User: What is the target, and where is the site?

Model: It is a TfoX N-terminal domain-containing protein from Cellulomonas, possibly just one domain of it. The site spans strands and loops, mixing methionines and aromatic rings with charged side chains.

User: The target sequence is: MVDEVLVGRVRELVGARVPVEERRMFGGVAFLVGGHMAVGVSGKQGGLMVRVPPEETPSLLAEPGTRPFEMRGRGLAGWLLVEPGAVADDDELDRWVDAGVAHARSLPPKE

The starting binder, a nanobody, is: QVQLVESGGGLVQPGRSLRLSCAASGYIFDDDVMAWYRQAPGKQRELVASILLPVFTKYADSVKGRFTISRDNGKNTVYLQMNSLKPEDTAVYYCNVIDRDYWGQGTQVTVSS

Structure prediction before any mutation:
């Protein structure tokens, strides 16, 4: 189901940077920073979900191992899936986690 | 301020379907966790379903396979599709923004012969 090894790797990376809330739901595990989802591990699709600025989504989709996070066959701007192979290397996982955390921290606080 | 207004409840026979809607006014973040709760007379309020983005959902065991939560962020609306309704689904259904403590006033669902 969900890749618990990847979840553990992400947990360590996010937790080393900022206070994090881990929320386990049907379909995967979401990591929230300041109340905003920064990254997630998808059980159904596999790989890492990363929150990015919506305007940067098209250029980031040009990177190898990325694809749009789809809802009803349509890509959702501001979200990417990064395939498991593309985050097998710890430096690549760290880069993507850092991007998601940085974007989540840039958003207005939730009340 | 956020206000939530539920609609779509009613009286139906067992085995039938209803679709609840929850319209939000005010600002809702795309990553707010939206939820449906229900409360039957004399019982505690219980979580029915929650959603964070379309891929992350959670359901009470008693409704899995019968109920589907969905969300249209463009309309600030959350839905609960309730199929194969049973008398034990009878309750007031409430919409909620988890972690921000916004609640609607509820909509009554009654499943009876």

How should I read the answers?

Model: Structures and binding effects alike are computed, so however plausible, they remain unmeasured. Numbering is sequential along each chain, not by an antibody scheme. Each candidate makes swaps in the incumbent, the best binder so far, and is compared with it.

User: What do F29M in CDR1 and L52K in CDR2 do?

Model: Together they are predicted to be very damaging. F29 rests against target H36 and K110, and L52 against target M25 and M37, but the candidate has no reliable pose. Putting a charge between methionines may be costly, though the lost ring could also matter.

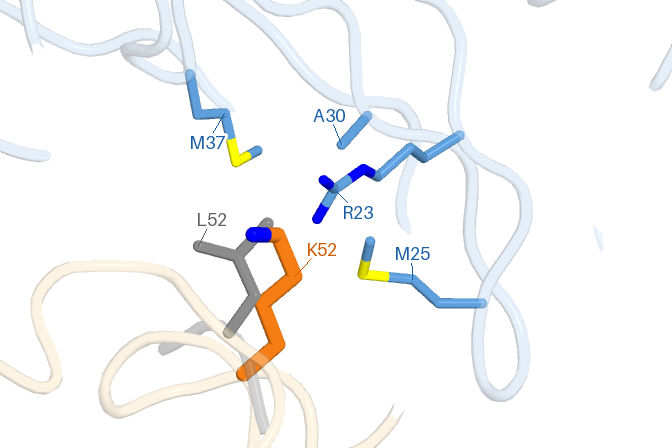
L52K near target R23, M25, A30 and M37, with the old side chain gray, the new one orange and target residues blue. Throughout, dashed lines are the polar contacts of just the one model drawn; the description keeps to bonds found in a majority of the models.

User: And P54R, in CDR2?

Model: That is a large predicted loss. Proline touches target M71, while arginine leaves the binder's placement uncertain. A long, charged side chain may fit poorly here.

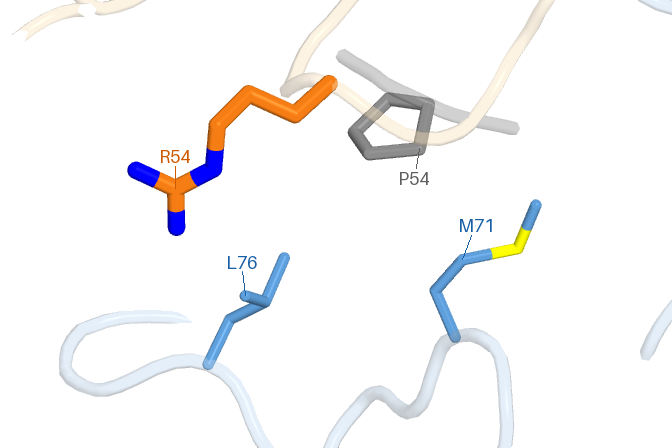
P54R near target M71 and L76.

User: What about L53S next door?

Model: It is expected to hurt badly. Leucine lies against target M37 and W79, and with serine no convincing complex emerges. This greasy patch probably needs more cover than a small polar residue provides.

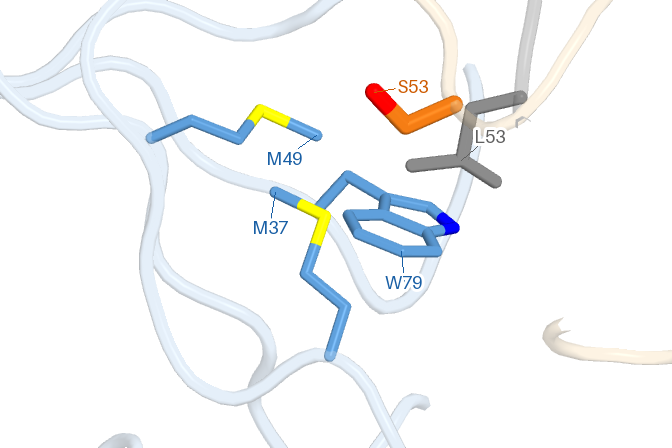
L53S with target M37, M49 and W79.

User: How does D31Q in CDR1 fare with I51Y in CDR2?

Model: The pair is predicted to be severely damaging. D31 forms salt bridges with target R51 and K110, and hydrogen bonds to target H36 and the backbone of M37. I51 only grazes target M25. The candidate's pose is unreliable, plausibly because glutamine lacks the charge, although tyrosine's bulk may contribute.

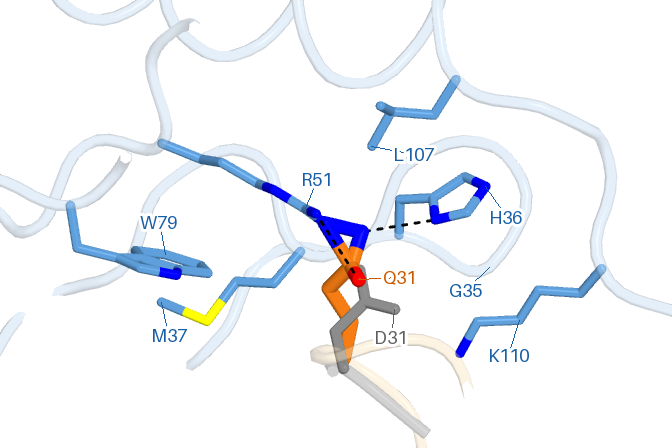
D31Q among target H36, M37, R51 and K110.

User: And D31L with V55M in CDR2?

Model: A large loss is predicted, with no dependable pose. Leucine cannot make aspartate's salt bridges, and methionine replaces a valine that sits against target F69. Either swap could be responsible.

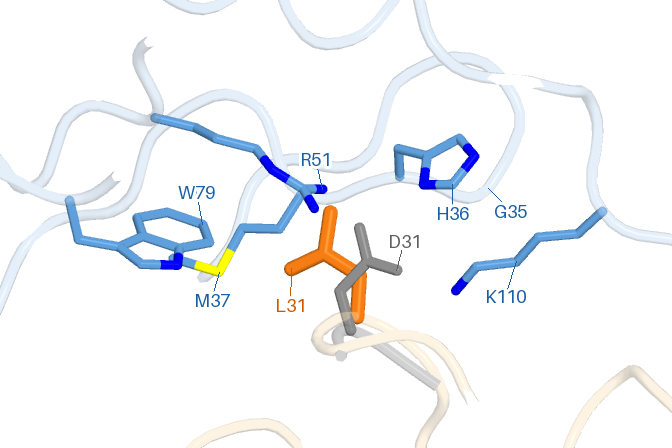
D31L, overlaid on the earlier pose, near target H36, M37, R51 and K110.

User: What does F29W do?

Model: It is predicted to be advantageous, and this candidate becomes the incumbent. Tryptophan keeps the contacts with target H36 and K110 and extends to L107 and P108, so the broader ring probably covers this nonpolar surface better. Binder D30 also gains a hydrogen bond to target W79.

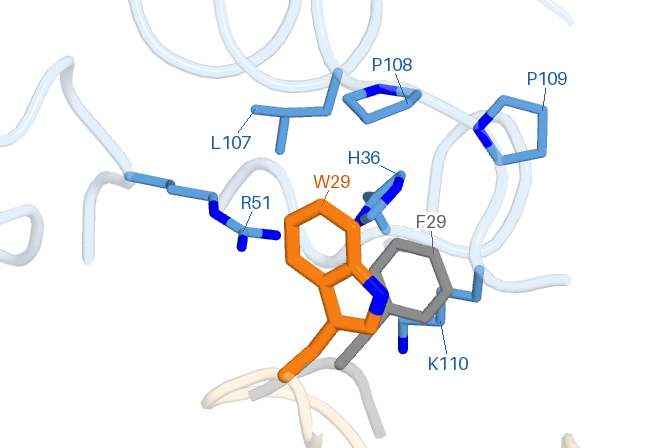
F29W with target H36, L107, P108 and K110.

User: How about W29E with R100E in CDR3?

Model: They are expected to hurt greatly. Tryptophan's packing gives way to glancing contact with target H36, R51 and K110, while position 100 loses its hold on target K110. Nearby positive charges apparently do not make up for the lost packing, though the two swaps' effects cannot be separated.

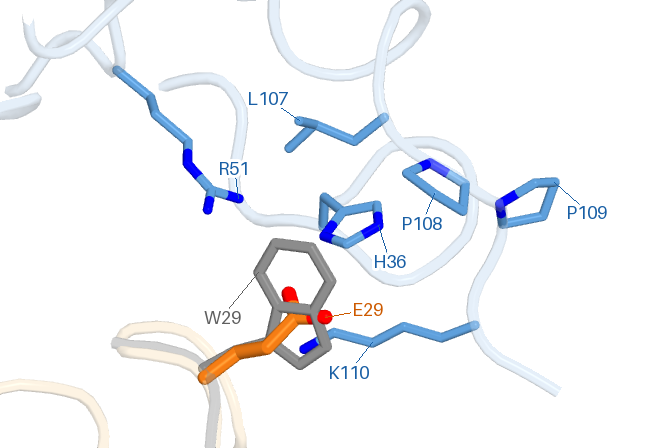
W29E near target H36, R51, L107, P108 and K110.

User: And V55L?

Model: It is predicted to be tolerated, leaving things about level, so the incumbent stays. Leucine retains target F69 and adds S42, and binder L53 now touches target M49. There seems to be room for a larger side chain, but little reward.

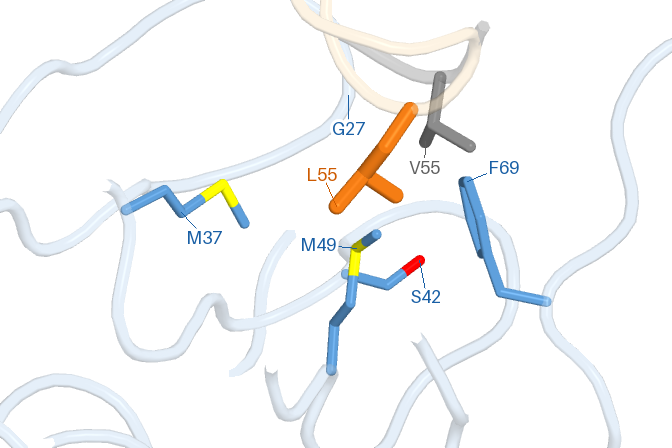
V55L beside target S42, M49 and F69.

User: What happens with D32P in CDR1 plus P54R?

Model: The result is a heavy predicted loss. D32 has a salt bridge with target K110, and P54 lies against target F69 and M71, whereas the candidate cannot be placed with confidence. P54R alone already does similar harm in the starting binder, so this says little about D32P.

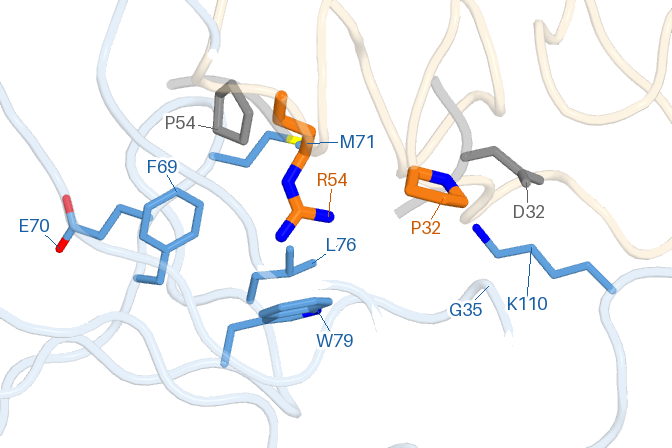
P54R and D32P, overlaid on the earlier pose, with target F69, M71, L76 and K110.

User: What about R100W?

Model: It is expected to hurt. Arginine leans on target K110, but tryptophan finds no lasting contact. As both carry positive charge, the original contact probably relies on their hydrocarbon stems, a fit the rigid ring may be unable to copy.

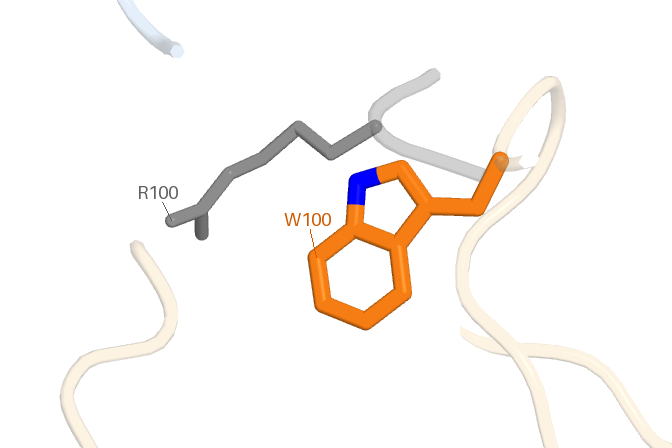
R100W, with the old binder laid onto the new pose and no target residue near enough to draw.

User: How do D30S in CDR1 and I98E in CDR3 fare?

Model: They give a predicted gain, and both pass into the new incumbent. Serine keeps the hydrogen bond to target W79 without aspartate's packing, and position 98 has no stable contact before or after. The pose shifts: binder V33, L52 and F56 meet target F26, while L52 and L53 leave target M37. The new seating may explain the gain, but neither swap can be singled out.

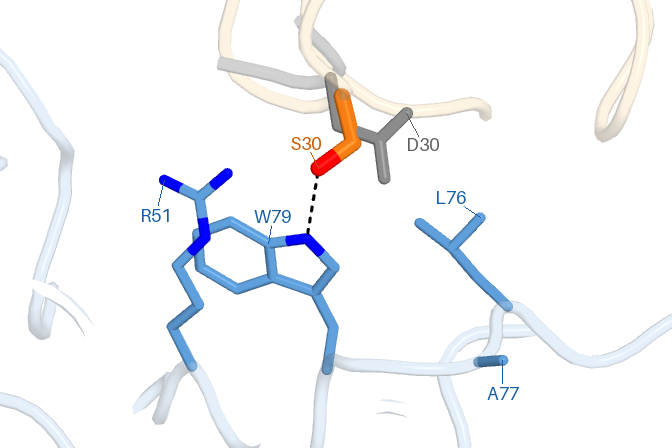
D30S near target R51, L76 and W79.

User: And L52Q with L53R?

Model: That combination is predicted to be highly damaging. In the incumbent, L52 covers target M25 and F26, and L53 covers target L76 and W79. The candidate has no trustworthy pose, suggesting that this hydrophobic face resists polar replacements at one or both positions.

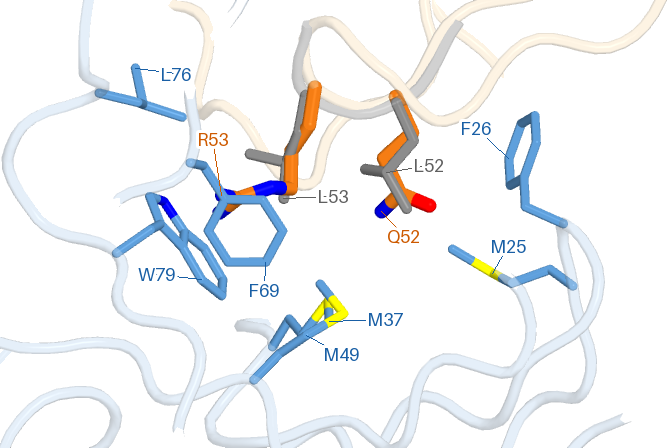
L53R and L52Q, overlaid on the earlier pose, with target M25, F26, L76 and W79.

User: What about L52W with P54I?

Model: They are expected to help, and the candidate takes over as incumbent. Tryptophan holds on to target M25 and F26 and also reaches A30, M37 and M49. Position 54 trades target M71 for E70 and L76, and binder L53 regains target M37. Fuller hydrophobic packing is the likely reason, though each swap's share is unknown.

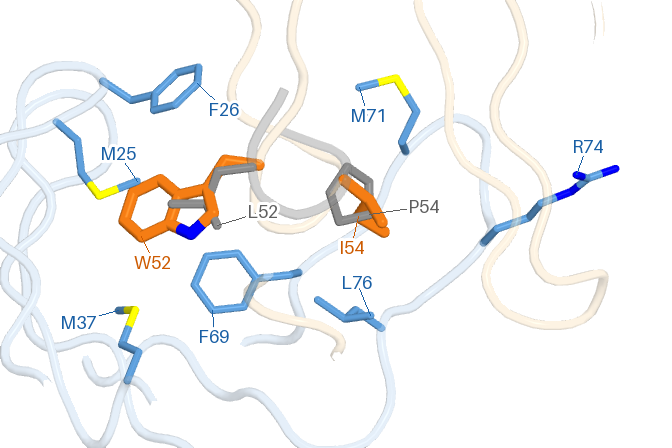
L52W and P54I with target M25, F26, M37, M71 and L76.

User: What does D31I do?

Model: It brings a large predicted loss. Aspartate bridges to target R51 and K110, hydrogen bonds to the target's M37 backbone and touches W79; isoleucine yields no credible pose. Since this swap stands alone, it supports the inference that the site needs the carboxylate, which glutamine and leucine also lack.

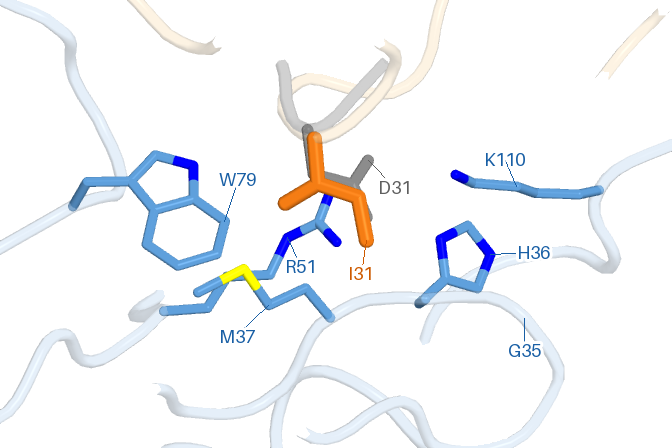
D31I, overlaid on the earlier pose, among target M37, R51, W79 and K110.

User: And W29F with I54G?

Model: The pair is predicted to be damaging. Phenylalanine keeps target H36, P108 and K110 but no longer reaches L107. Glycine gives up target E70 and L76 and merely brushes M71. Both swaps remove packing surface, so both may contribute.

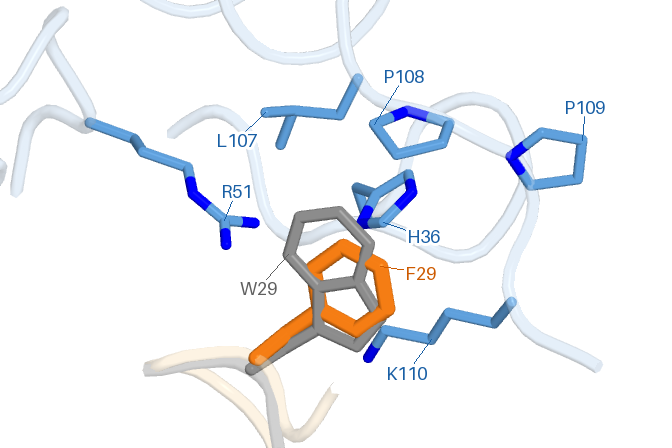
W29F with target H36, L107, P108 and K110.

User: How does D99N in CDR3 fare?

Model: It is predicted to be tolerated, with no real change, and the incumbent stands. The salt bridge with target R23 fades to a faint touch, so that charge pair appears to add little.

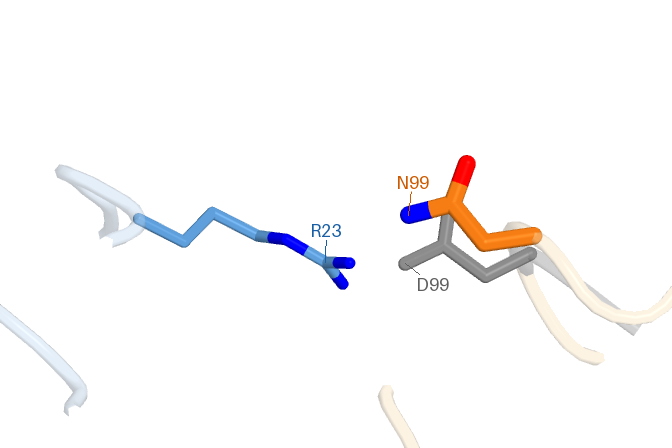
D99N beside target R23.

User: Which design comes out best overall?

Model: The incumbent carrying F29W, D30S, L52W, P54I and I98E. It has a confidently modelled interface and a large predicted gain over the start.

Its sequence is: QVQLVESGGGLVQPGRSLRLSCAASGYIWSDDVMAWYRQAPGKQRELVASIWLIVFTKYADSVKGRFTISRDNGKNTVYLQMNSLKPEDTAVYYCNVEDRDYWGQGTQVTVSS

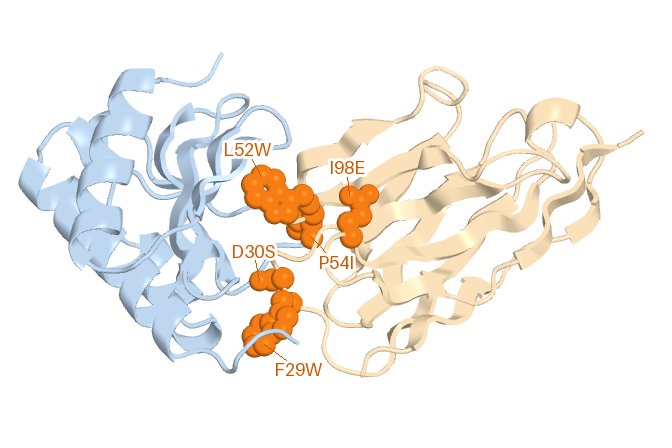
The final complex, with the target pale blue, the binder pale orange and side chains that differ from the start as orange spheres.

User: So what does this target want from a binder?

Model: In CDR1, the predictions favor aspartate at 31, facing target R51 and K110, and tryptophan at 29, spread across target H36, L107, P108 and K110. In CDR2 they favor a hydrophobic surface, with leucine at 53 against target M37, L76 and W79. Tryptophan at 52 and isoleucine at 54 are favored as a pair, as are serine at 30 and glutamate at 98. Binder F56 adds packing on target F26, M49 and F69, though it goes untested. Position 55 accepts valine or leucine, and 99 aspartate or asparagine.

The predictions argue against removing the charge at 31, shrinking the ring at 29, replacing arginine at 100 with tryptophan, and putting polar or charged side chains at 52 through 54, with the clearest evidence at 53 and 54.